The target is a tail assembly chaperone from Alphaproteobacteria, possibly a single domain of it.

Target sequence: MDLNRFKADTALEDEGVWSTVDAASGCRLRIARIGNRRYRETMARRLKPYRRALRAGTLDDQVTERITAEVLAETVLLDWERLERDGVAVAYSREAAAAILADPAYKDFRDLVVELASDQESYRERDLEDAEKNSVTSSAGNSTGAGASTS

Starting binder sequence: NRRRKLIRQLRRLQRKIRRLQRKLRRKQARGEITDEEAEEIEDEIDFLKIFAYLVEQQLKNLDNQ

The predicted pose of the binder on its target:
Amino acid sequence: MDLNRFKADTALEDEGVWSTVDAASGCRLRIARIGNRRYRETMARRLKPYRRALRAGTLDDQVTERITAEVLAETVLLDWERLERDGVAVAYSREAAAAILADPAYKDFRDLVVELASDQESYRERDLEDAEKNSVTSSAGNSTGAGASTS
Amino acid sequence: NRRRKLIRQLRRLQRKIRRLQRKLRRKQARGEITDEEAEEIEDEIDFLKIFAYLVEQQLKNLDNQ
Repeated sequence: MDLNRFKADTALEDEGVWSTVDAASGCRLRIARIGNRRYRETMARRLKPYRRALRAGTLDDQVTERITAEVLAETVLLDWERLERDGVAVAYSREAAAAILADPAYKDFRDLVVELASDQESYRERDLEDAEKNSVTSSAGNSTGAGASTS
Repeated sequence: NRRRKLIRQLRRLQRKIRRLQRKLRRKQARGEITDEEAEEIEDEIDFLKIFAYLVEQQLKNLDNQ
């Protein structure tokens, strides 16, 4: 078995992969991996003023939520197609993504984005087609300690 | 089960945070690390703490449904 089968493809991790999230509408999200290079650089930059509070465990949850939404919108939720609100199309923009990800009304949407971005199988070149098909790829997700493998 | 998957992920993140904190403390005590290298480890710890926060929120949201 070739070791390179397990090699992470950093271009896919940074540029993102399309996932259909609703078959009926055809709504798709383009999701880069949590922990990609841009994510790490952007998060580090935005957390720098709060480093001491974060390490002391005293960082306000509202600040954490705001920074997280901004970083996810900039580096993880990179695009969508056929997303609607109240039957009206919502055009992609980074600003729209940040607003939605920060809105407590849409916690389930943020959770979906984070879940998709955490699935390491989605970012392996050879396994992308299989990841779109079924939950068997999700079972292989037990090896998607992807966030844990970033050292 | 989605809840179990999230718990395992959270524990894996927490273990990695502790491992990096110990590594940093050890290297600093021995003078075996530059300021730049220490900054990179600290940034990784911060990233993992935020990721753990997100997983904790997913668990909380799942429990409220």

Every structure and binding outcome here is a computed prediction, with no experimental measurement behind it.

Q: Is Q58->I predicted to improve binding, or is it a liability?

A: It improves predicted binding. In the binder's second helix, Q58 hydrogen bonds to the backbone of target D111 and rests against D111 and V114. Isoleucine gives up that bond, keeps the packing and also reaches target E115. The binder settles differently, bringing its N61 against target K107. A nonpolar side chain probably suits V114 and the carbon stems of the surrounding acids. This variant becomes the working design.

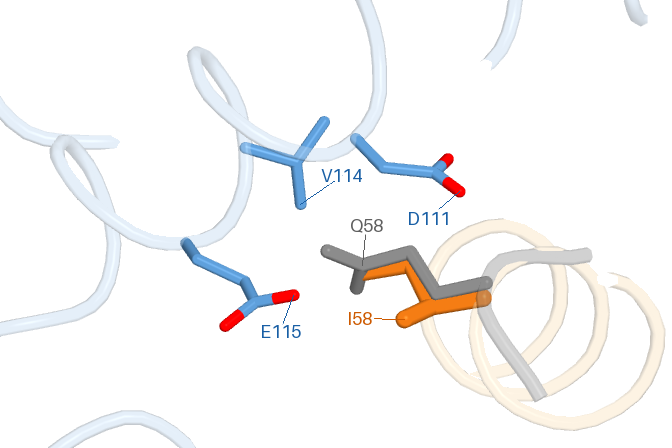
Q58->I beside target D111, V114 and E115, with the old side chain gray, the new one orange and target residues blue. Only one of the repeated predictions is pictured each time, with dashes for its possible hydrogen bonds; the text follows the consensus of the predictions, so the two can differ.

Q: I need a binder at least as good as the working design. Does R12->K/Q57->K clear that bar?

A: Yes, and the prediction surpasses it. Position 12, in the first helix, has no lasting contact either way. In the second helix, Q57 only grazes target E65 and R110, whereas lysine forms salt bridges with target D61 and E65. That charge match is the likelier source of the gain, though neither edit is tested alone. Both join the working design.

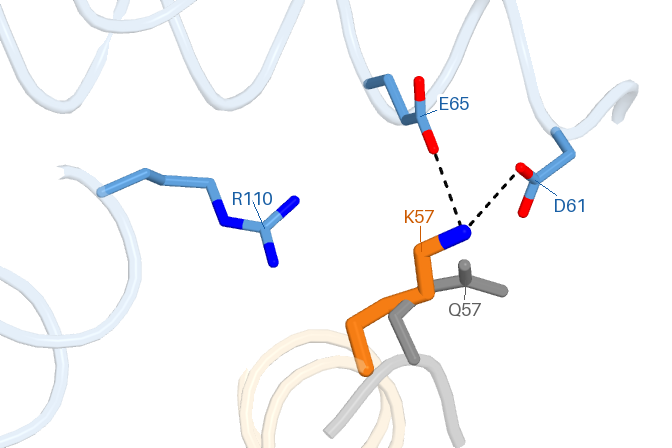
Q57->K with target D61, E65 and R110.

Q: How would L13->V/R19->T/I58->N change the binder's engagement with the target?

A: It weakens predicted engagement. Positions 13 and 19, in the first helix, make little or no contact before or after. N58 hydrogen bonds to target E115 and the backbone of D111, but loses isoleucine's contact with V114. As in the first trial, nonpolar packing seems worth more here than hydrogen bonding, although valine and threonine could also make the first helix less stable. The edits are dropped.

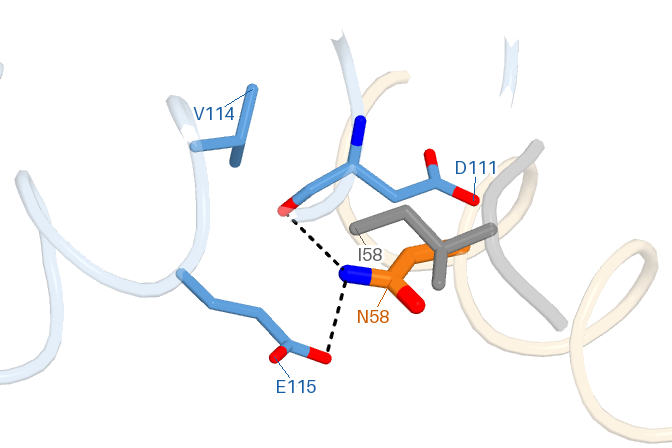
I58->N with target D111, V114 and E115.

Q: Does E42->K/D46->A help modelled binding, or hurt it?

A: It hurts badly. Both acids sit in the second helix against target R55, and D46 forms a salt bridge with it. Alanine removes that bridge, keeping only a contact with target L54, while K42 puts a positive charge beside the arginine. The binder moves, and its Q65 loses a hydrogen bond to target D108. Lost attraction and added repulsion probably combine, so the working design keeps both acids.

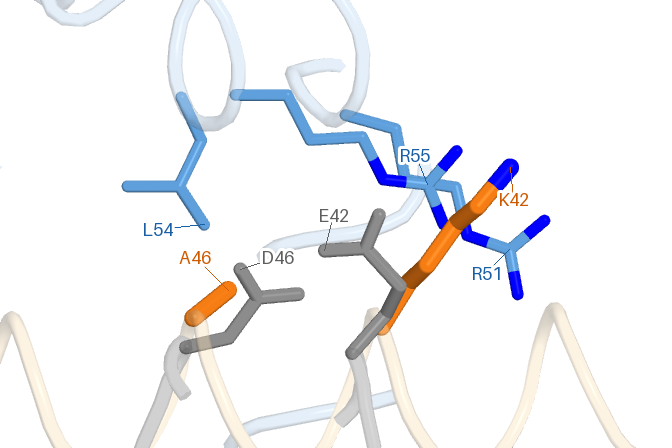
E42->K/D46->A with target R51, L54 and R55.

Q: Does Y53->F at least hold the level of the working design?

A: Yes, it roughly matches it in the prediction. Y53, in the second helix, lies against target D61 and T64 and hydrogen bonds to D61. Phenylalanine cannot make that bond, but its ring keeps the packing and extends it to target E65. The hydroxyl appears dispensable. With no clear gain, tyrosine stays.

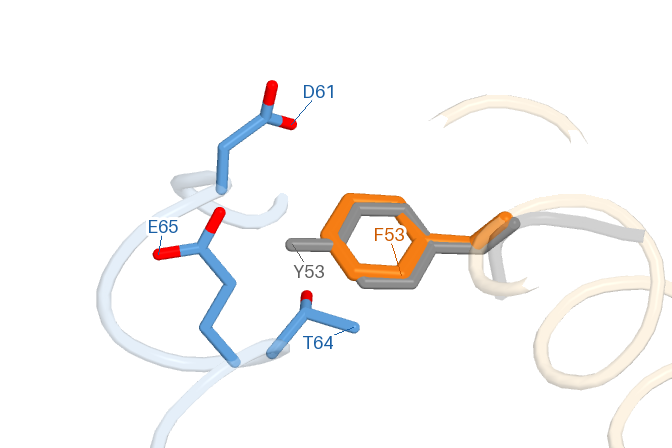
Y53->F with target D61, T64 and E65.

Q: What would L13->F/Y53->H/Q65->L do to engagement with the target?

A: Predicted engagement is much weaker. H53 keeps the hydrogen bond to target D61 but loses the packing against D61 and T64, the reverse of phenylalanine's trade. At the binder's C-terminus, L65 cannot make glutamine's hydrogen bond to target D108, and in the first helix F13 merely brushes target E121. The losses at 53 and 65 are both plausible causes. None of the edits is kept.

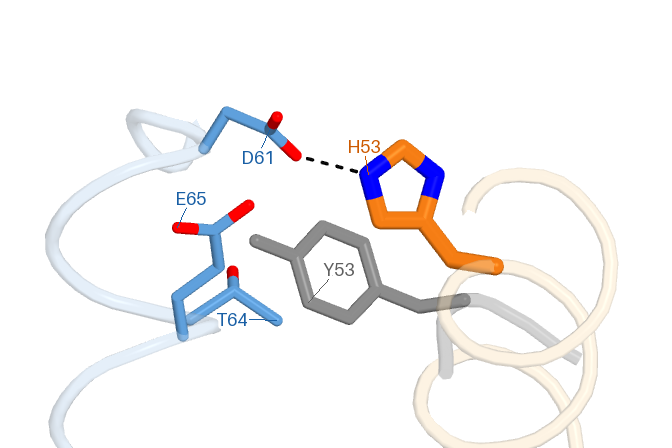
Y53->H with target D61, T64 and E65.

Q: Is R2->H/I50->L expected to be an asset or a liability?

A: It's a large liability in the prediction. Near the binder's N-terminus, histidine replaces arginine's salt bridge to target E115 with a hydrogen bond. In the second helix, leucine touches target M43 and L47 just as isoleucine does. The weaker charge pairing or leucine's different branching may matter, but the contacts don't readily explain so large a drop. R2 and I50 remain.

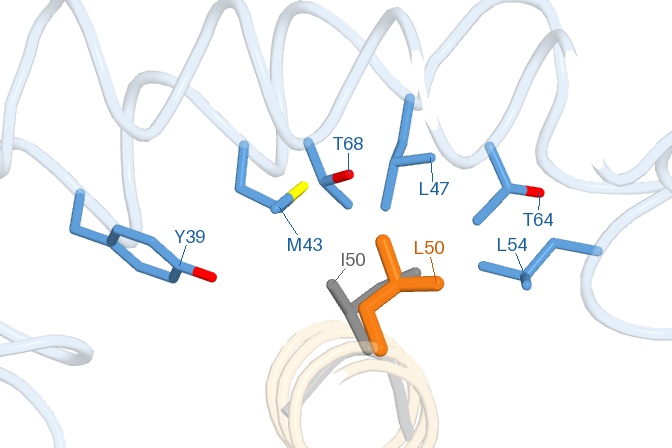
I50->L among target Y39, M43, L47, L54, T64 and T68.

Q: Is the L6->N/E42->L variant at least as good as the working design?

A: Yes, it is predicted to be about equal. In the first helix, N6 swaps leucine's packing against target E115 for a hydrogen bond. L42 lies along target R55 as glutamate does, and the binder repositions. This suggests that position 42 can do without its negative charge, at least while binder D46 is present. The working design is unchanged.

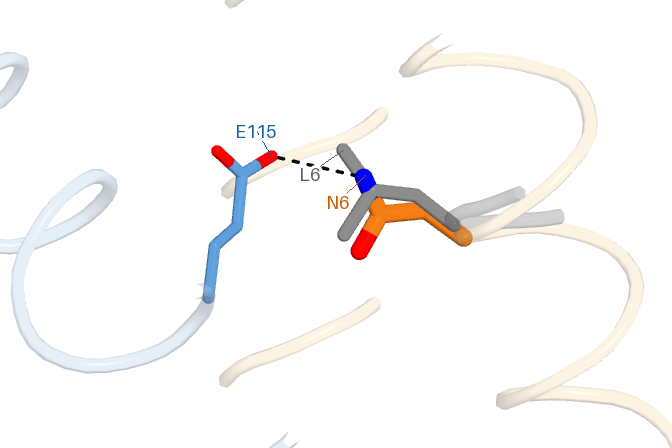
L6->N with target E115.

Q: How would E44->M/Y53->F affect the binder's hold on the target?

A: It greatly weakens the modelled hold. E44, in the second helix, forms a salt bridge with target R40, which methionine only skims. F53 again packs against target D61 and T64 without a hydrogen bond. The binder shifts, and its D43 loses salt bridges to target R51 and R55. Since Y53->F alone is neutral, the missing acid at 44 is the main suspect. Both edits are discarded.

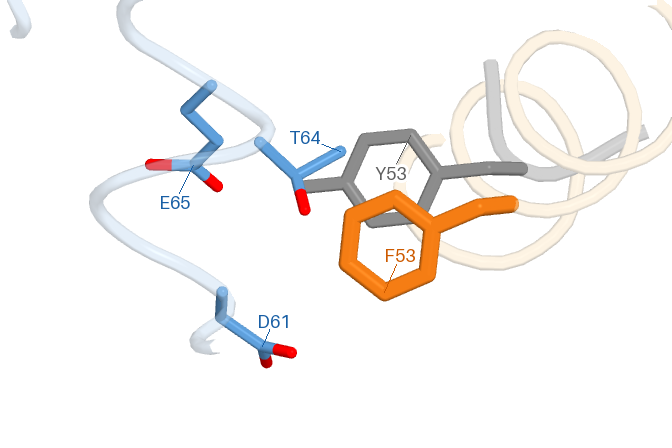
Y53->F with target D61, T64 and E65.

Q: Does E44->Q/Q65->R improve predicted binding, or set it back?

A: It sets it back. Glutamine is close to glutamate in shape but carries no charge, and Q44 loses hold of target R40. R65 turns the terminal hydrogen bond with target D108 into a salt bridge, yet the pair still does worse. Together with the previous trial, this points to a need for negative charge opposite R40. Neither edit is carried forward.

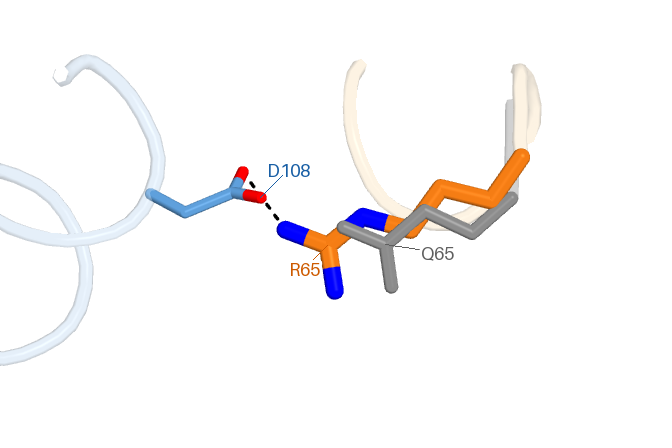
Q65->R with target D108.

Q: Does N1->S meet the standard set by the working design?

A: Yes, the prediction is about level. The binder's first residue lies just outside the helix and makes no persistent contact as asparagine or serine. Exchanging small polar side chains there probably gives the target little to notice. N1 stays.

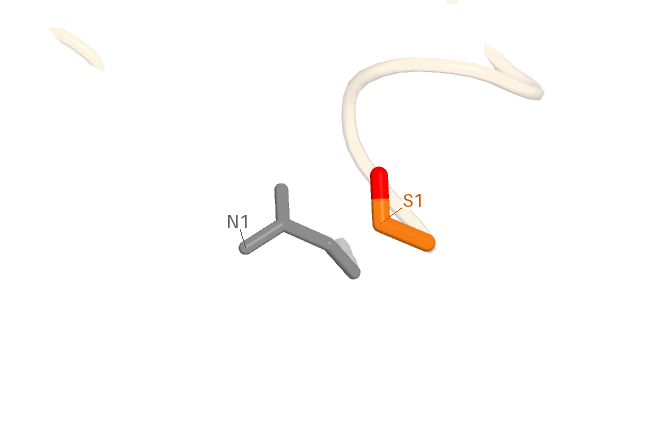
N1->S, with no target residue close enough to be drawn.

Q: How would F51->W change engagement with the target?

A: It leaves predicted engagement essentially unchanged. F51, in the second helix, sits against target I34 and S118. Tryptophan keeps those contacts and adds a hydrogen bond to S118. The site seems to have room for the larger ring, but the extra bond brings no clear benefit, so phenylalanine remains.

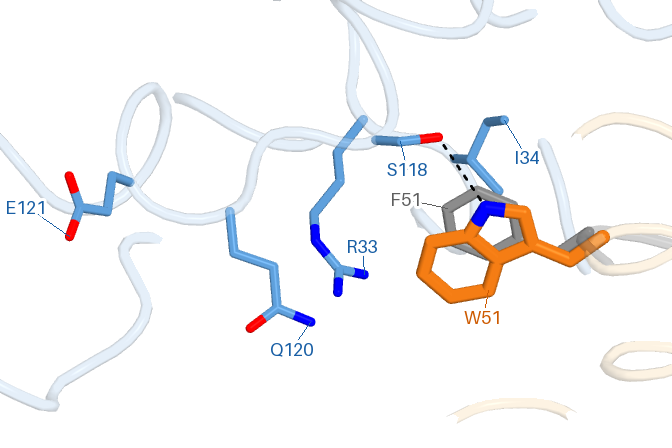
F51->W with target R33, I34, S118, Q120 and E121.

Q: Is E39->Y a gain or a loss for modelled binding?

A: Neither; it's about neutral. E39, early in the second helix, forms salt bridges with target R51 and R55, while tyrosine makes no lasting contact. Binder E42 picks up a salt bridge to R55, so neighboring acids may cover for the loss. The working design keeps E39.

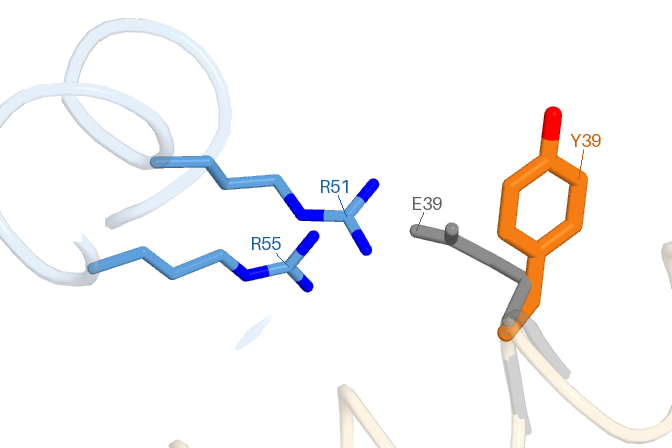
E39->Y with target R51 and R55.

Q: If the working design is the bar, does L54->H clear it?

A: No, it is predicted to fall far short. Binder L54, in the second helix, rests on target T68. Histidine keeps that contact and adds a hydrogen bond, but elsewhere binder I50 loses target M43, N61 loses K107, and Q65 loses D108. A flat, polar ring probably fits poorly in this largely nonpolar part of the interface and disturbs the contacts along the helix. Leucine stays.

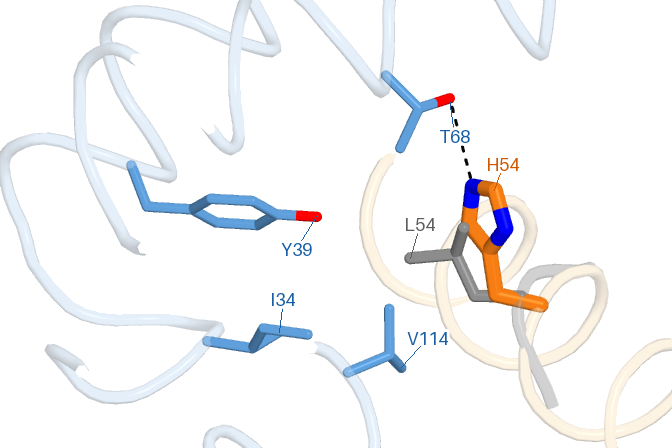
L54->H with target I34, Y39, T68 and V114.

Q: What would L6->N/Q9->L/F47->L do to the binder's engagement?

A: It strengthens predicted engagement. In the second helix, F47 lies against target I34, G35, Y39 and R40, whereas the smaller leucine sits against R40 and M43. Binder L54 also gains contact with target V114. The first helix loosens its touch: N6 only grazes target E115, and L9 gives up glutamine's hydrogen bond to target S118. A better fit at 47 is plausible, but no variant isolates it. All three edits enter the working design.

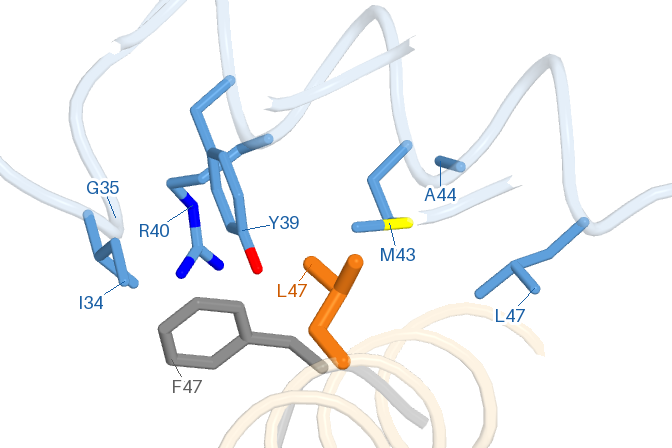
F47->L among target I34, G35, Y39, R40, M43, A44 and L47.

Q: Is E39->V/L47->I/Y53->F predicted to help binding or hinder it?

A: Neither; it comes out about the same. V39 gives up the salt bridges to target R51 and R55. I47 keeps leucine's contacts with target R40 and M43 and adds A44. F53 loses the hydrogen bond that tyrosine now makes to target E65, but lies against D61, T64 and E65. The binder adjusts its position, and its F51 leaves target S118. Positions 39 and 53 again look tolerant, though small effects could be cancelling. The edits are not adopted.

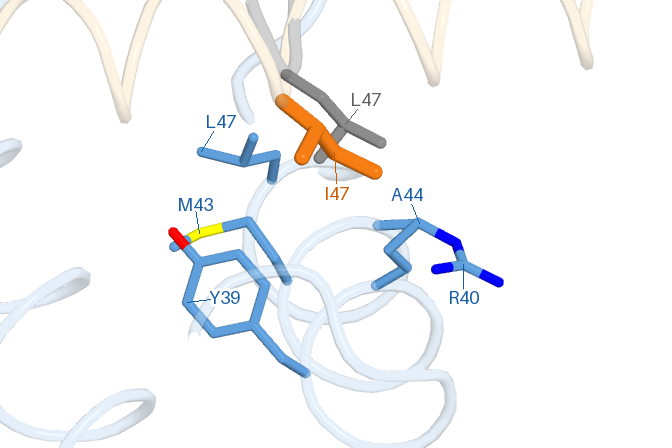
L47->I with target Y39, R40, M43, A44 and L47.

Q: Does Q65->K measure up to the working design?

A: Yes, it roughly matches it in predicted binding. Lysine replaces the hydrogen bond to target D108 with a salt bridge. The binder shifts, and its N6 gains a hydrogen bond to target E115. A charge pair at a chain end is probably too exposed and mobile to add much. Q65 stays.

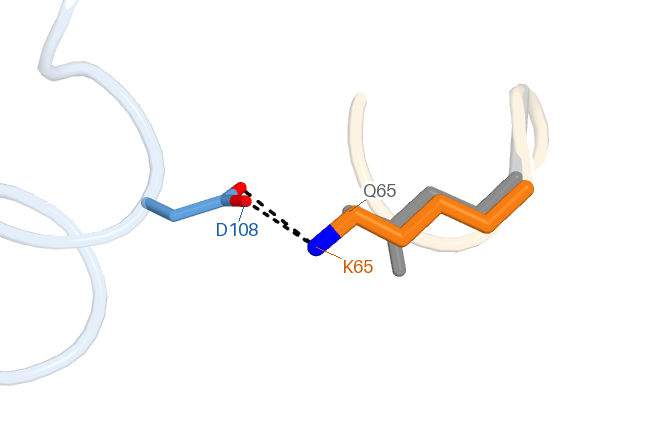
Q65->K with target D108, the old binder laid onto the new pose.

The best design overall comes from the fifteenth trial and carries L6->N/Q9->L/R12->K/F47->L/Q57->K/Q58->I. It is predicted to bind far better than the starting binder, and its modelled interface is confident.

Final binder sequence: NRRRKNIRLLRKLQRKIRRLQRKLRRKQARGEITDEEAEEIEDEIDLLKIFAYLVEKILKNLDNQ

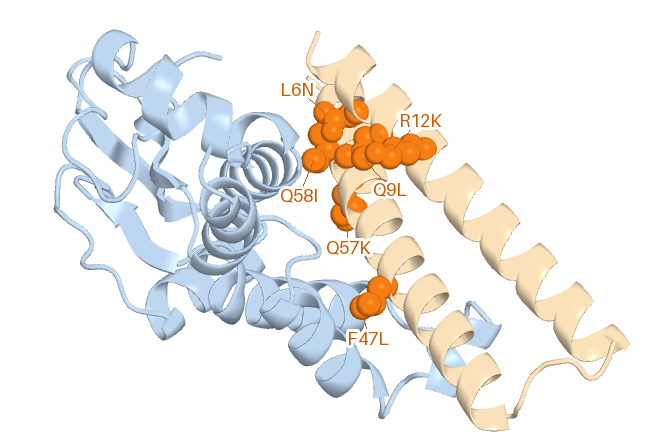
The whole final complex, with the target pale blue, the binder pale orange and side chains that differ from the start as orange spheres.

The predictions favor a binder whose second helix carries the interface, with a nonpolar middle flanked by matching charges. In that middle, they favor leucine or isoleucine at binder position 47 against target R40 and M43, isoleucine at 50 against target M43 and L47, and phenylalanine or tryptophan at 51 against target I34 and S118. Further along come tyrosine or phenylalanine at 53 over target T64 and E65, leucine at 54 against target T68 and V114, and isoleucine at 58 beside V114.

Early in the helix, the favored designs keep acids facing the target's arginines: E44 opposite R40, and D43 and D46 toward R51 and R55. Positions 39 and 42 are more forgiving of uncharged side chains. On the target's acidic side, the best design offers K57 to E65, R2 to E115, and polar residues at 61 and 65 to D108, though these are mostly untested in isolation.

The predictions argue against removing the acid at 44, putting positive charge beside target R55 while stripping away D46, or making 54 or 58 polar for the sake of a hydrogen bond. Histidine at 53 and the conservative-looking R2->H/I50->L pair also call for caution, since each appears in a variant with much weaker predicted binding.